The target was nucleoside diphosphate kinase.

Target sequence: MLEKTLLIIKPDGVKRKLIGEIIKRVENKNLNIIEMKMERVTLAKAEAHYEVHKEKPFYKGLIEFITSGPVVLMVVEGENAIEIIRHLAGETSPTKALPGTIRGDFSLDILENVVHTSDSKENADKEIKNFFK

Starting antibody Fv, numbered sequentially along each chain: VH: QVQLVQSGAEVKKPGSSVKVSCKASGGTYKNYKFSWVRQAPGQGLEYLGWINLNDGYTKYNEKFKGRVTITADKSTSTAYMELSSLRSEDTAVYYCAREVKIRNGSLFHIEYWGQGTMVTVSS VL: DVVMTQSPLSLPVTLGQPASISCRSSQSVEFDDDDTFLYWFQQRPGQSPRRLIYKVSNRDSGVPDRFSGSGSGTDFTLKISRVEAEDVGVYYCMQRLVSPYTFGQGTKLEIK

The predicted pose of the binder on its target:
């Protein structure tokens, strides 16, 4: 069964010119990029995306970061796409992310960590709706 | 073994600028951030910002934004910190630091610090 | 800014005795249950700082096992099980979750 997931190349990934590298890694997994756009995330979309972290001390920093510059938003489709894209991205923490993953190879900070990927089907559907509807 | 060597001590007048260098030996590792930290005499540590040596991406402590500029020269594995509009309260030892991850079947973490550069701001 | 408050600020210790240093952050430095961005540093007299502990309880390479870190949320502790002469210096906690990264004010450990 095909499933969809959201991949965001965050402002640091765009500024560091990692767009092509990340797209290459996605396509090497034989997954389909079915929607893709570059835009600056509005405050409303950022707040909706990070709502689960609203009470966290780093929340303001997350909002400021994701809205600080253009992002690339992708809907990726394929069998097990959510899990495959999560593995491709690697652990969120740069000290835990293995070499060969996007975060392991490129991330230097917990909050400016190059990419976002959806962690479940429910969150993927919600996140795609937030950014693409 | 990684070593960070900083430029020598500086004596500066108020209103001038200073540029401190930090050269990494064995700087073949990519995507590691170099941090700048200062310590006023008899005081604690204050973080200034960091740079990724490979692509020049920076993050600054907002307290210093507009006065501090952190740059890098990838070809010489050297990071630089420039502080402008110097004041007497900028008198401090300025340190660079680098976190290095070392693979050995598992993640292995170590952080290297330069020897420090004394910057004295006096009339 | 996240304020890191250390206690005590001065810690005289008899050689061979344990030492304990407390660090409290003004807000949580936990990213999730498994990842807390709290660090400990040692600065011996006349030397550059040296990282001892990363992420609460993990010793950096080459750090003696008499140093241990613990804690969660906003309350953290560095312990030295048996103080040696070489442990004289100032100890700092640091958070690396929220920009700007911030240090505690330092705890000066002295042999009495």
């Amino acid at each position: 069964m095909l499933e969809k997931t959201l991949l965001i190349i965050k402002p640091d990934g765009v500024k560091r010119k990692l767009i092509g590298e990340i797209i290459k890694r996605v396509e090497n997994k034989n997954l389909n990029i079915i929607e893709m756009k570059m835009e600056r995330v509005t405050l409303a979309k950022a707040e909706a995306h990070y709502e689960v972290h609203k009470e966290k001390p780093f929340y303001k920093g997350l909002i400021e970061f994701i809205t600080s510059g253009p992002v690339v938003l992708m809907v990726v489709e394929g069998e097990n796409a959510i899990e495959i894209i999560r593995h491709l991205a690697g652990e969120t923490s740069p000290t835990k992310a293995l070499p060969g993953t996007i975060r392991g190879d490129f991330s230097l900070d917990i909050l400016e960590n190059v990419v976002h990927t959806s962690d479940s089907k429910e969150n993927a559907d919600k996140e795609i709706k937030n950014f693409f509807k | 073994q990684v070593q960070l060597v900083q430029s020598g001590a500086e004596v500066k007048k108020p209103g001038s600028s200073v540029k401190v260098s930090c050269k990494a030996s064995g700087g073949t590792y990519k995507n590691y951030k170099f941090s700048w930290v200062r310590q006023a005499p008899g005081q604690g540590l204050e973080y200034l910002g960091w740079i990724n040596l490979n692509d020049g991406y920076t993050k600054y402590n907002e307290k210093f934004k507009g006065r501090v500029t952190i740059t890098a020269d990838k070809s010489t594995s050297t990071a630089y910190m420039e502080l402008s509009s110097l004041r007497s309260e900028d008198t401090a030892v300025y340190y660079c630091a680098r976190e290095v991850k070392i693979r050995n079947g598992s993640l292995f973490h170590i952080e290297y610090w330069g020897q420090g550069t004394m910057v004295t701001v006096s009339s | 800014d996240v304020v890191m408050t250390q206690s005590p600020l001065s810690l005289p210790v008899t050689l061979g005795q344990p030492a304990s240093i407390s660090c409290r952050s003004s807000q949580s430095v936990e990213f999730d249950d498994d990842d807390t961005f709290l660090y400990w540093f040692q600065q011996r007299p006349g030397q550059s700082p040296r990282r001892l502990i990363y992420k609460v309880s993990n010793r950096d390479s080459g750090v003696p096992d008499r140093f241990s870190g613990s804690g969660s949320g906003t309350d953290f502790t560095l312990k030295i099980s048996r103080v040696e002469a070489e442990d004289v210096g100032v100890y700092y906690c640091m958070q690396r979750l929220v920009s700007p990264y911030t240090f505690g004010q330092g705890t000066k450990l002295e042999i009495k």

All structures and outcomes were predicted by computation, and no binding was measured.

The first variant carried VL D35L, replacing a CDR-L1 aspartate that hydrogen-bonded to target Ser93. The mutation was computed to be unfavorable relative to the starting design, which remained the parent. The Fv could not be placed reliably on the target. Leucine cannot form the hydrogen bond, which may have mattered in this background.

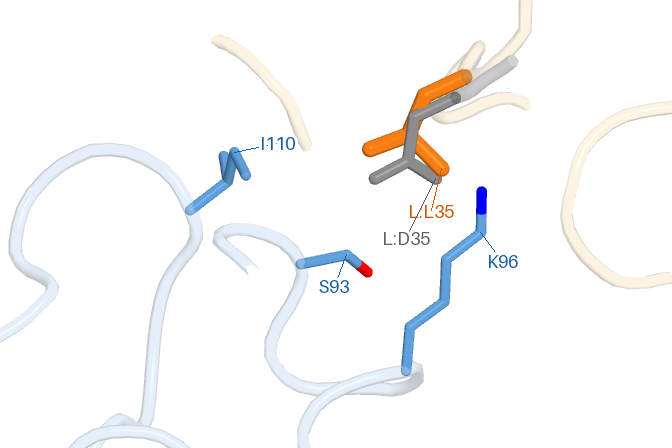
VL D35L is shown with the old side chain in gray, the new one in orange, and target Ser93, Lys96 and Ile110 in blue. Here and below, any dashes link polar atoms that lie close in one sampled model; the description keeps to bonds found in a majority of the models.

VH Y57F was combined with VH K101Q. In CDR-H2, Tyr57 lay against target Asp12, Lys15 and Arg16 and hydrogen-bonded to Glu112, while Lys101 of CDR-H3 bonded to the backbone of target Pro94. The pair was computed to be strongly unfavorable. No dependable binding mode emerged, and the loss of the hydroxyl could not be separated from the loss of the charge.

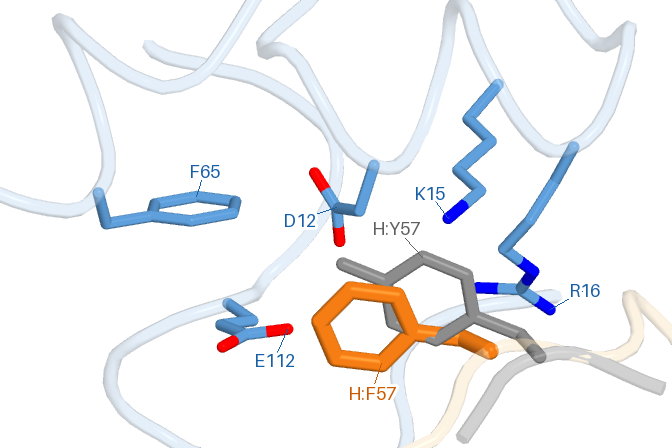
VH Y57F is overlaid on the parent's pose beside target Asp12, Lys15, Arg16 and Glu112.

VH N52H and VH S106G changed a CDR-H2 asparagine touching target Leu108 and a CDR-H3 serine with no persistent contact. This variant was computed to be favorable and became the parent. VH His52 still met target Leu108, and VH Gly106 grazed target Thr95 and Lys96. The ring may have covered the leucine better, or glycine may have eased the loop's turn.

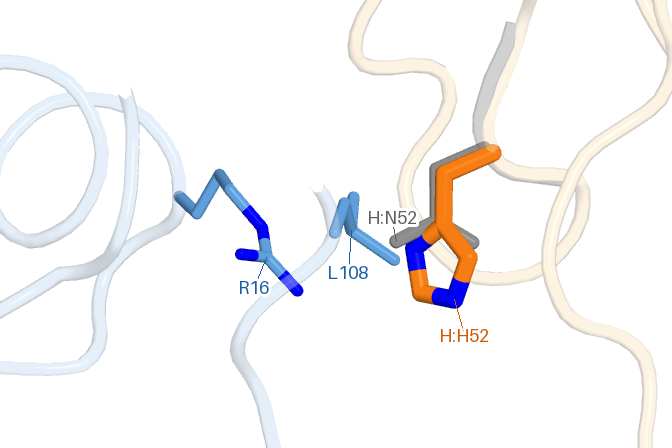
VH N52H is shown with target Arg16 and Leu108.

VH H52M replaced that histidine on target Leu108, and VH N104Y accompanied it at a CDR-H3 position lacking a stable contact. The computed effect was strongly unfavorable. The complex could not be modelled reliably, leaving the cause unresolved.

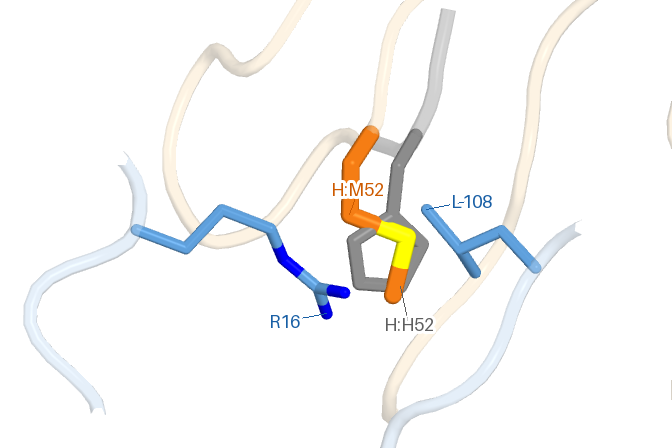
VH H52M appears beside target Arg16 and Leu108.

VH Y57T put a small, branched side chain where tyrosine spanned target Asp12, Lys15, Arg16 and Glu112. It was computed to be highly unfavorable, and the Fv's placement became uncertain. Threonine retains a hydroxyl but probably lacked the reach and broad surface of tyrosine.

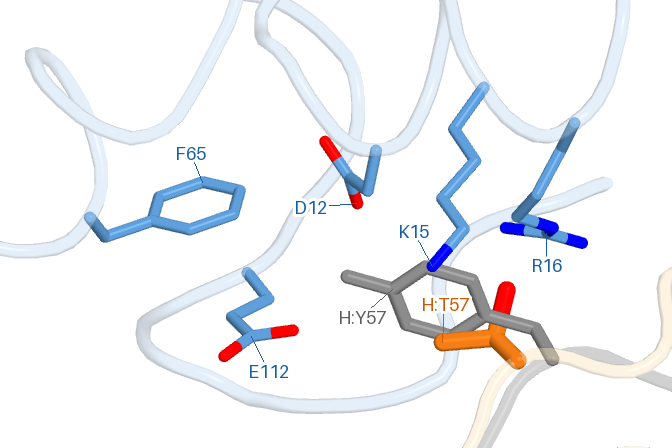
VH Y57T is superimposed on the parent's pose near target Asp12, Lys15, Arg16 and Glu112.

In CDR-H1, VH Y32W enlarged an aromatic residue that had no lasting contact with the target. The prediction was unfavorable. Tryptophan made no such contact either, so the contacts did not explain the result.

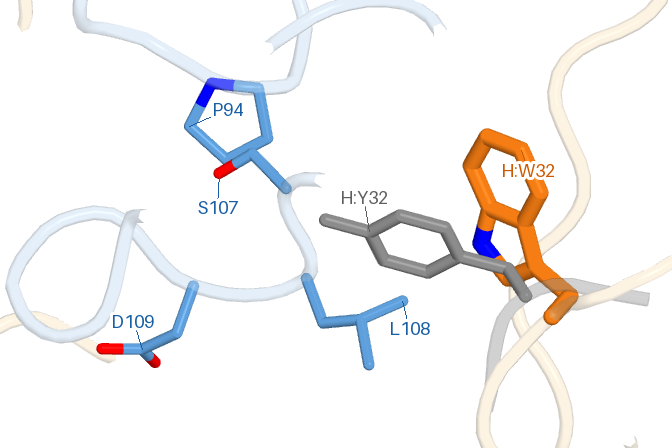
VH Y32W is shown with target Pro94, Ser107, Leu108 and Asp109.

VH H109Y altered a CDR-H3 histidine resting on target Thr95. This mutation was computed to be unfavorable. Tyrosine kept that contact and added a hydrogen bond to the backbone of target Pro94, so some cost not evident in the contacts apparently outweighed the extra bond.

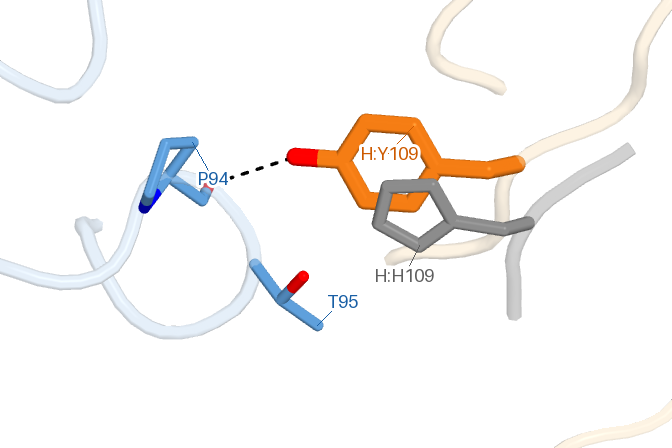
VH H109Y appears with target Pro94 and Thr95.

VH Y57M substituted a flexible, nonpolar chain for the tyrosine contacting target Asp12, Lys15, Arg16 and Glu112. The result was computed to be strongly unfavorable, with no reliable placement of the Fv. Hydrophobic bulk alone seemed unable to replace a phenol ring on this charged patch.

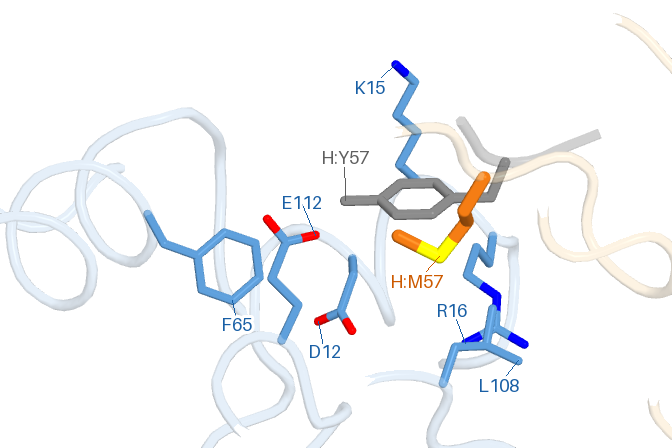
VH Y57M is laid onto the parent's pose beside target Asp12, Lys15, Arg16 and Glu112.

VH G105A was paired with VL L97I. The CDR-H3 glycine lightly touched target Thr95 and Leu98, and the CDR-L3 leucine lay against target Phe58. Computed to be favorable, both mutations were carried forward. VL Ile97 stayed on target Phe58, VH Ala105 brushed target Pro94 and Thr95, and the Fv shifted. VH Tyr57 traded its hydrogen bond for packing against target Leu108 and Glu112, and VH Gly106 gained a backbone bond to target Pro94. VH Lys59 and His109 lost their packing against target Glu112 and Thr95, respectively. The benefit may have come from this reseating, which either mutation could have caused.

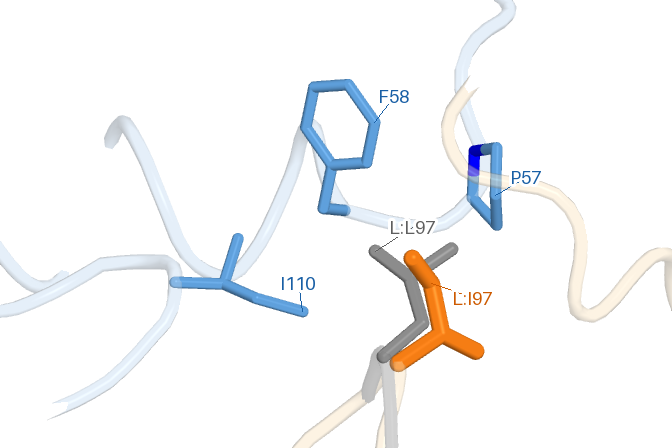
VL L97I is shown with target Pro57, Phe58 and Ile110.

VL Y101R replaced a CDR-L3 tyrosine that touched and hydrogen-bonded to target Asp109. It was computed to be favorable and entered the parent. The arginine formed a salt bridge with target Asp109, which also gained a salt bridge from VH Lys33 and a hydrogen bond from VH Trp50. Better charge pairing probably outweighed the loss of the bond from VH Gly106 to target Pro94 and of VL Phe31 packing against target Ser93.

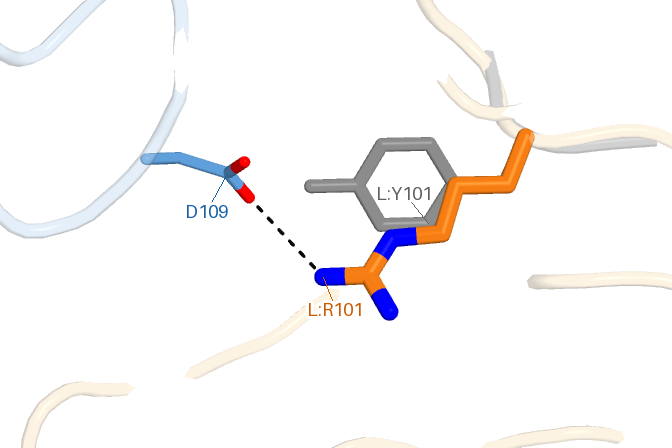
VL Y101R appears beside target Asp109.

VL D35L and VL K55Q were introduced together. In this parent, VL Asp35 hydrogen-bonded to target Ser93 and Thr95, and Lys55 of CDR-L2 touched and bonded to the same threonine. The pair was computed to be roughly neutral and was not retained. Leucine rested against target Thr95, which glutamine scarcely reached. VL Asp34 lost its salt bridge to target Lys96, and VL Phe37 its packing against target Thr95. These polar contacts seemed dispensable here, although either the newer parent or K55Q could explain the difference from D35L alone.

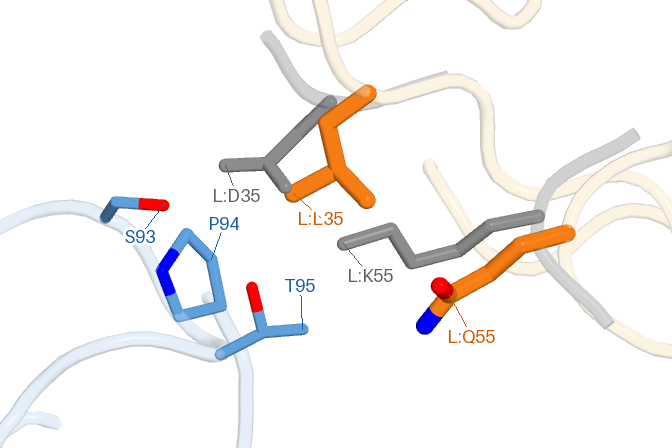
VL D35L and VL K55Q are shown with target Ser93, Pro94 and Thr95.

VH Y57H and VL I97P changed the tyrosine covering target Asp12, Lys15, Arg16, Leu108 and Glu112 and the isoleucine on target Phe58. The computed outcome was strongly unfavorable. Histidine hydrogen-bonded to target Glu112 but no longer reached Asp12, while proline only skimmed target Phe58 and Ile110. VH Asp55 lost packing against target Arg16, although VL Arg96 gained some against target Ile110. Thinner packing at either mutated site could have been responsible.

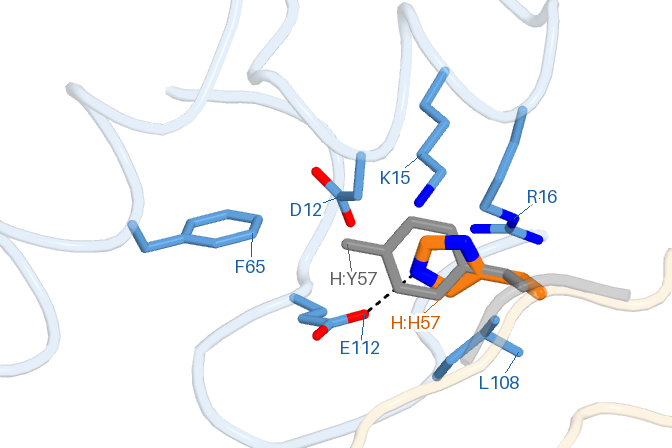
VH Y57H is drawn among target Asp12, Lys15, Arg16, Leu108 and Glu112.

VH G106E added an acidic side chain where the glycine backbone now hydrogen-bonded to that of target Ala97. This was computed to be unfavorable. Glutamate lay against target Thr95, but the bond disappeared, as did one between the backbones of VH Leu107 and target Pro94. A side chain here may have disturbed the loop's close fit.

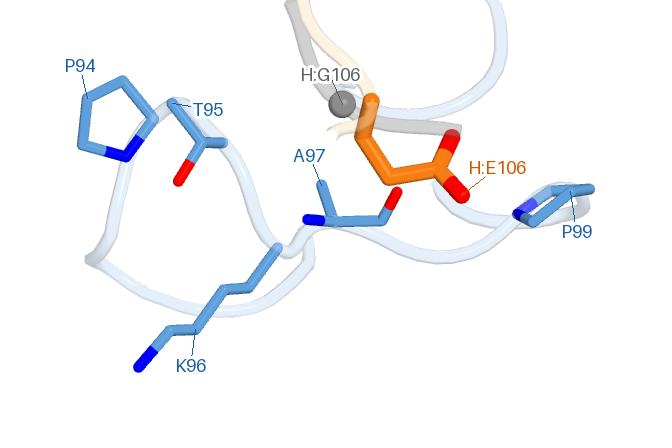
VH G106E is shown with target Pro94, Thr95, Lys96 and Ala97.

In CDR-L3, VL R96Y replaced an arginine salt-bridged to target Asp109. A strongly unfavorable effect was computed. Tyrosine hydrogen-bonded to that aspartate and packed against it and target Ile110, but these neutral contacts apparently could not substitute for the positive charge.

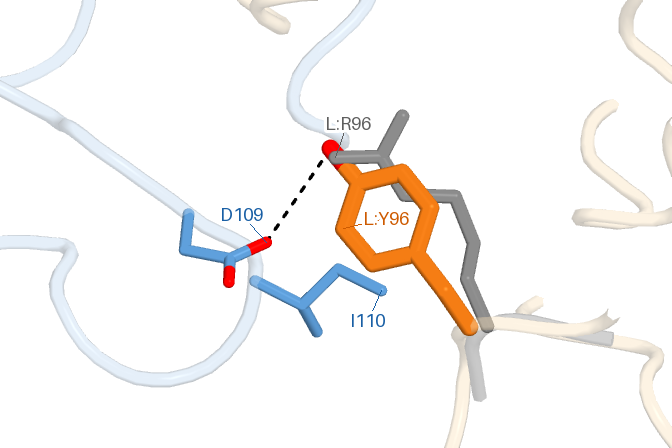
VL R96Y appears with target Asp109 and Ile110.

VH K101Y was combined with VL S28L. The lysine bonded to the backbone of target Gly104, and the CDR-L1 serine grazed target Pro57. The variant was computed to be highly unfavorable. Leucine remained peripheral, and tyrosine lost the bond and only brushed target Pro94 and Ala97. VL Ile97 gained contact with target Ile110, but VH Leu107 lost its bond to target Pro94, and VL Phe37 its packing against target Thr95. Disruption of CDR-H3 was a plausible cause, although neither mutation was tested alone.

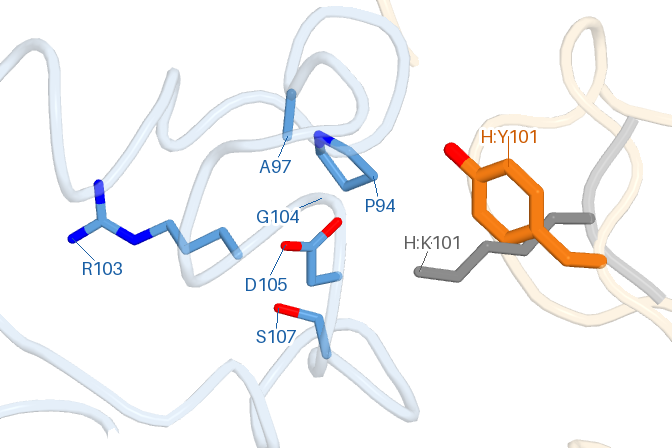
VH K101Y is shown near target Pro94, Ala97 and Gly104.

VH G106S and VL D34F altered the glycine bonded to the backbone of target Ala97 and a CDR-L1 aspartate salt-bridged to target Lys96. Together they were computed to be unfavorable. Serine bonded to the backbone of target Pro94 instead, phenylalanine hardly met target Lys96, and VL Ile97 gained contact with target Ile110. The altered backbone pairing, the missing salt bridge or both may have contributed.

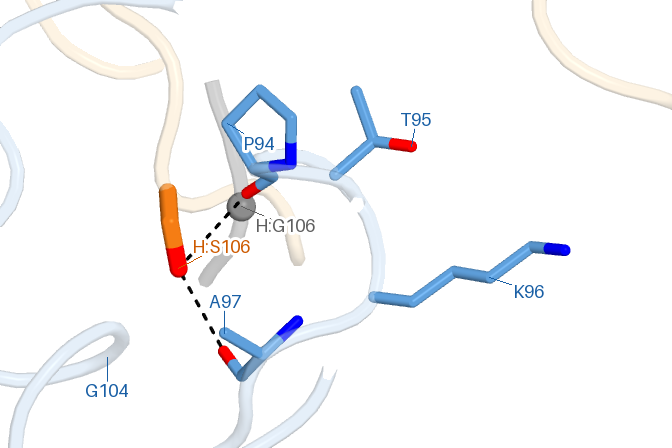
VH G106S is drawn with target Pro94, Thr95, Lys96 and Ala97.

The best design carried VH N52H, G105A and S106G with VL L97I and Y101R. It was computed to be far more favorable than the start, with a confidently predicted interface.

Final sequence: VH: QVQLVQSGAEVKKPGSSVKVSCKASGGTYKNYKFSWVRQAPGQGLEYLGWIHLNDGYTKYNEKFKGRVTITADKSTSTAYMELSSLRSEDTAVYYCAREVKIRNAGLFHIEYWGQGTMVTVSS VL: DVVMTQSPLSLPVTLGQPASISCRSSQSVEFDDDDTFLYWFQQRPGQSPRRLIYKVSNRDSGVPDRFSGSGSGTDFTLKISRVEAEDVGVYYCMQRIVSPRTFGQGTKLEIK

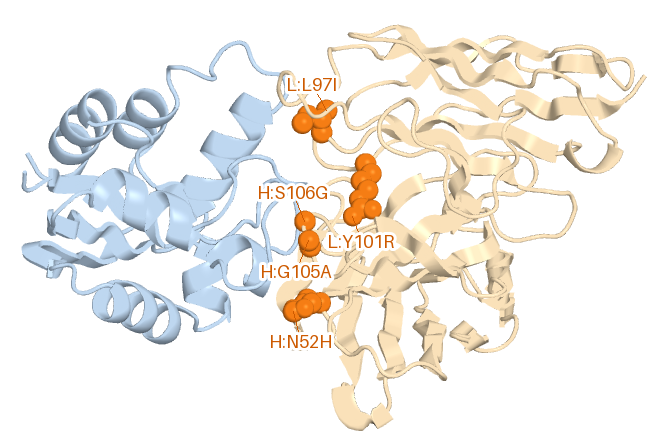
The final complex is shown with the target in pale blue, the binder in pale orange and the side chains changed from the start as orange spheres.

Overall, the predictions favored positive charge around target Asp109, supplied by VL Arg96, VL Arg101 and VH Lys33, and tyrosine at VH 57 across the patch around target Arg16. Less directly, paired mutations supported VH His52 on target Leu108, an aliphatic VL Ile97 on target Phe58, and VH Lys101 reaching the target backbone. Small residues at VH 105 and 106, particularly glycine at 106, appeared to suit the target loop from Pro94 to Ala97. The predictions argued against replacing VH Tyr57, removing the charge at VL 96, or enlarging VH 32, 106 or 109, even where a larger side chain added a contact.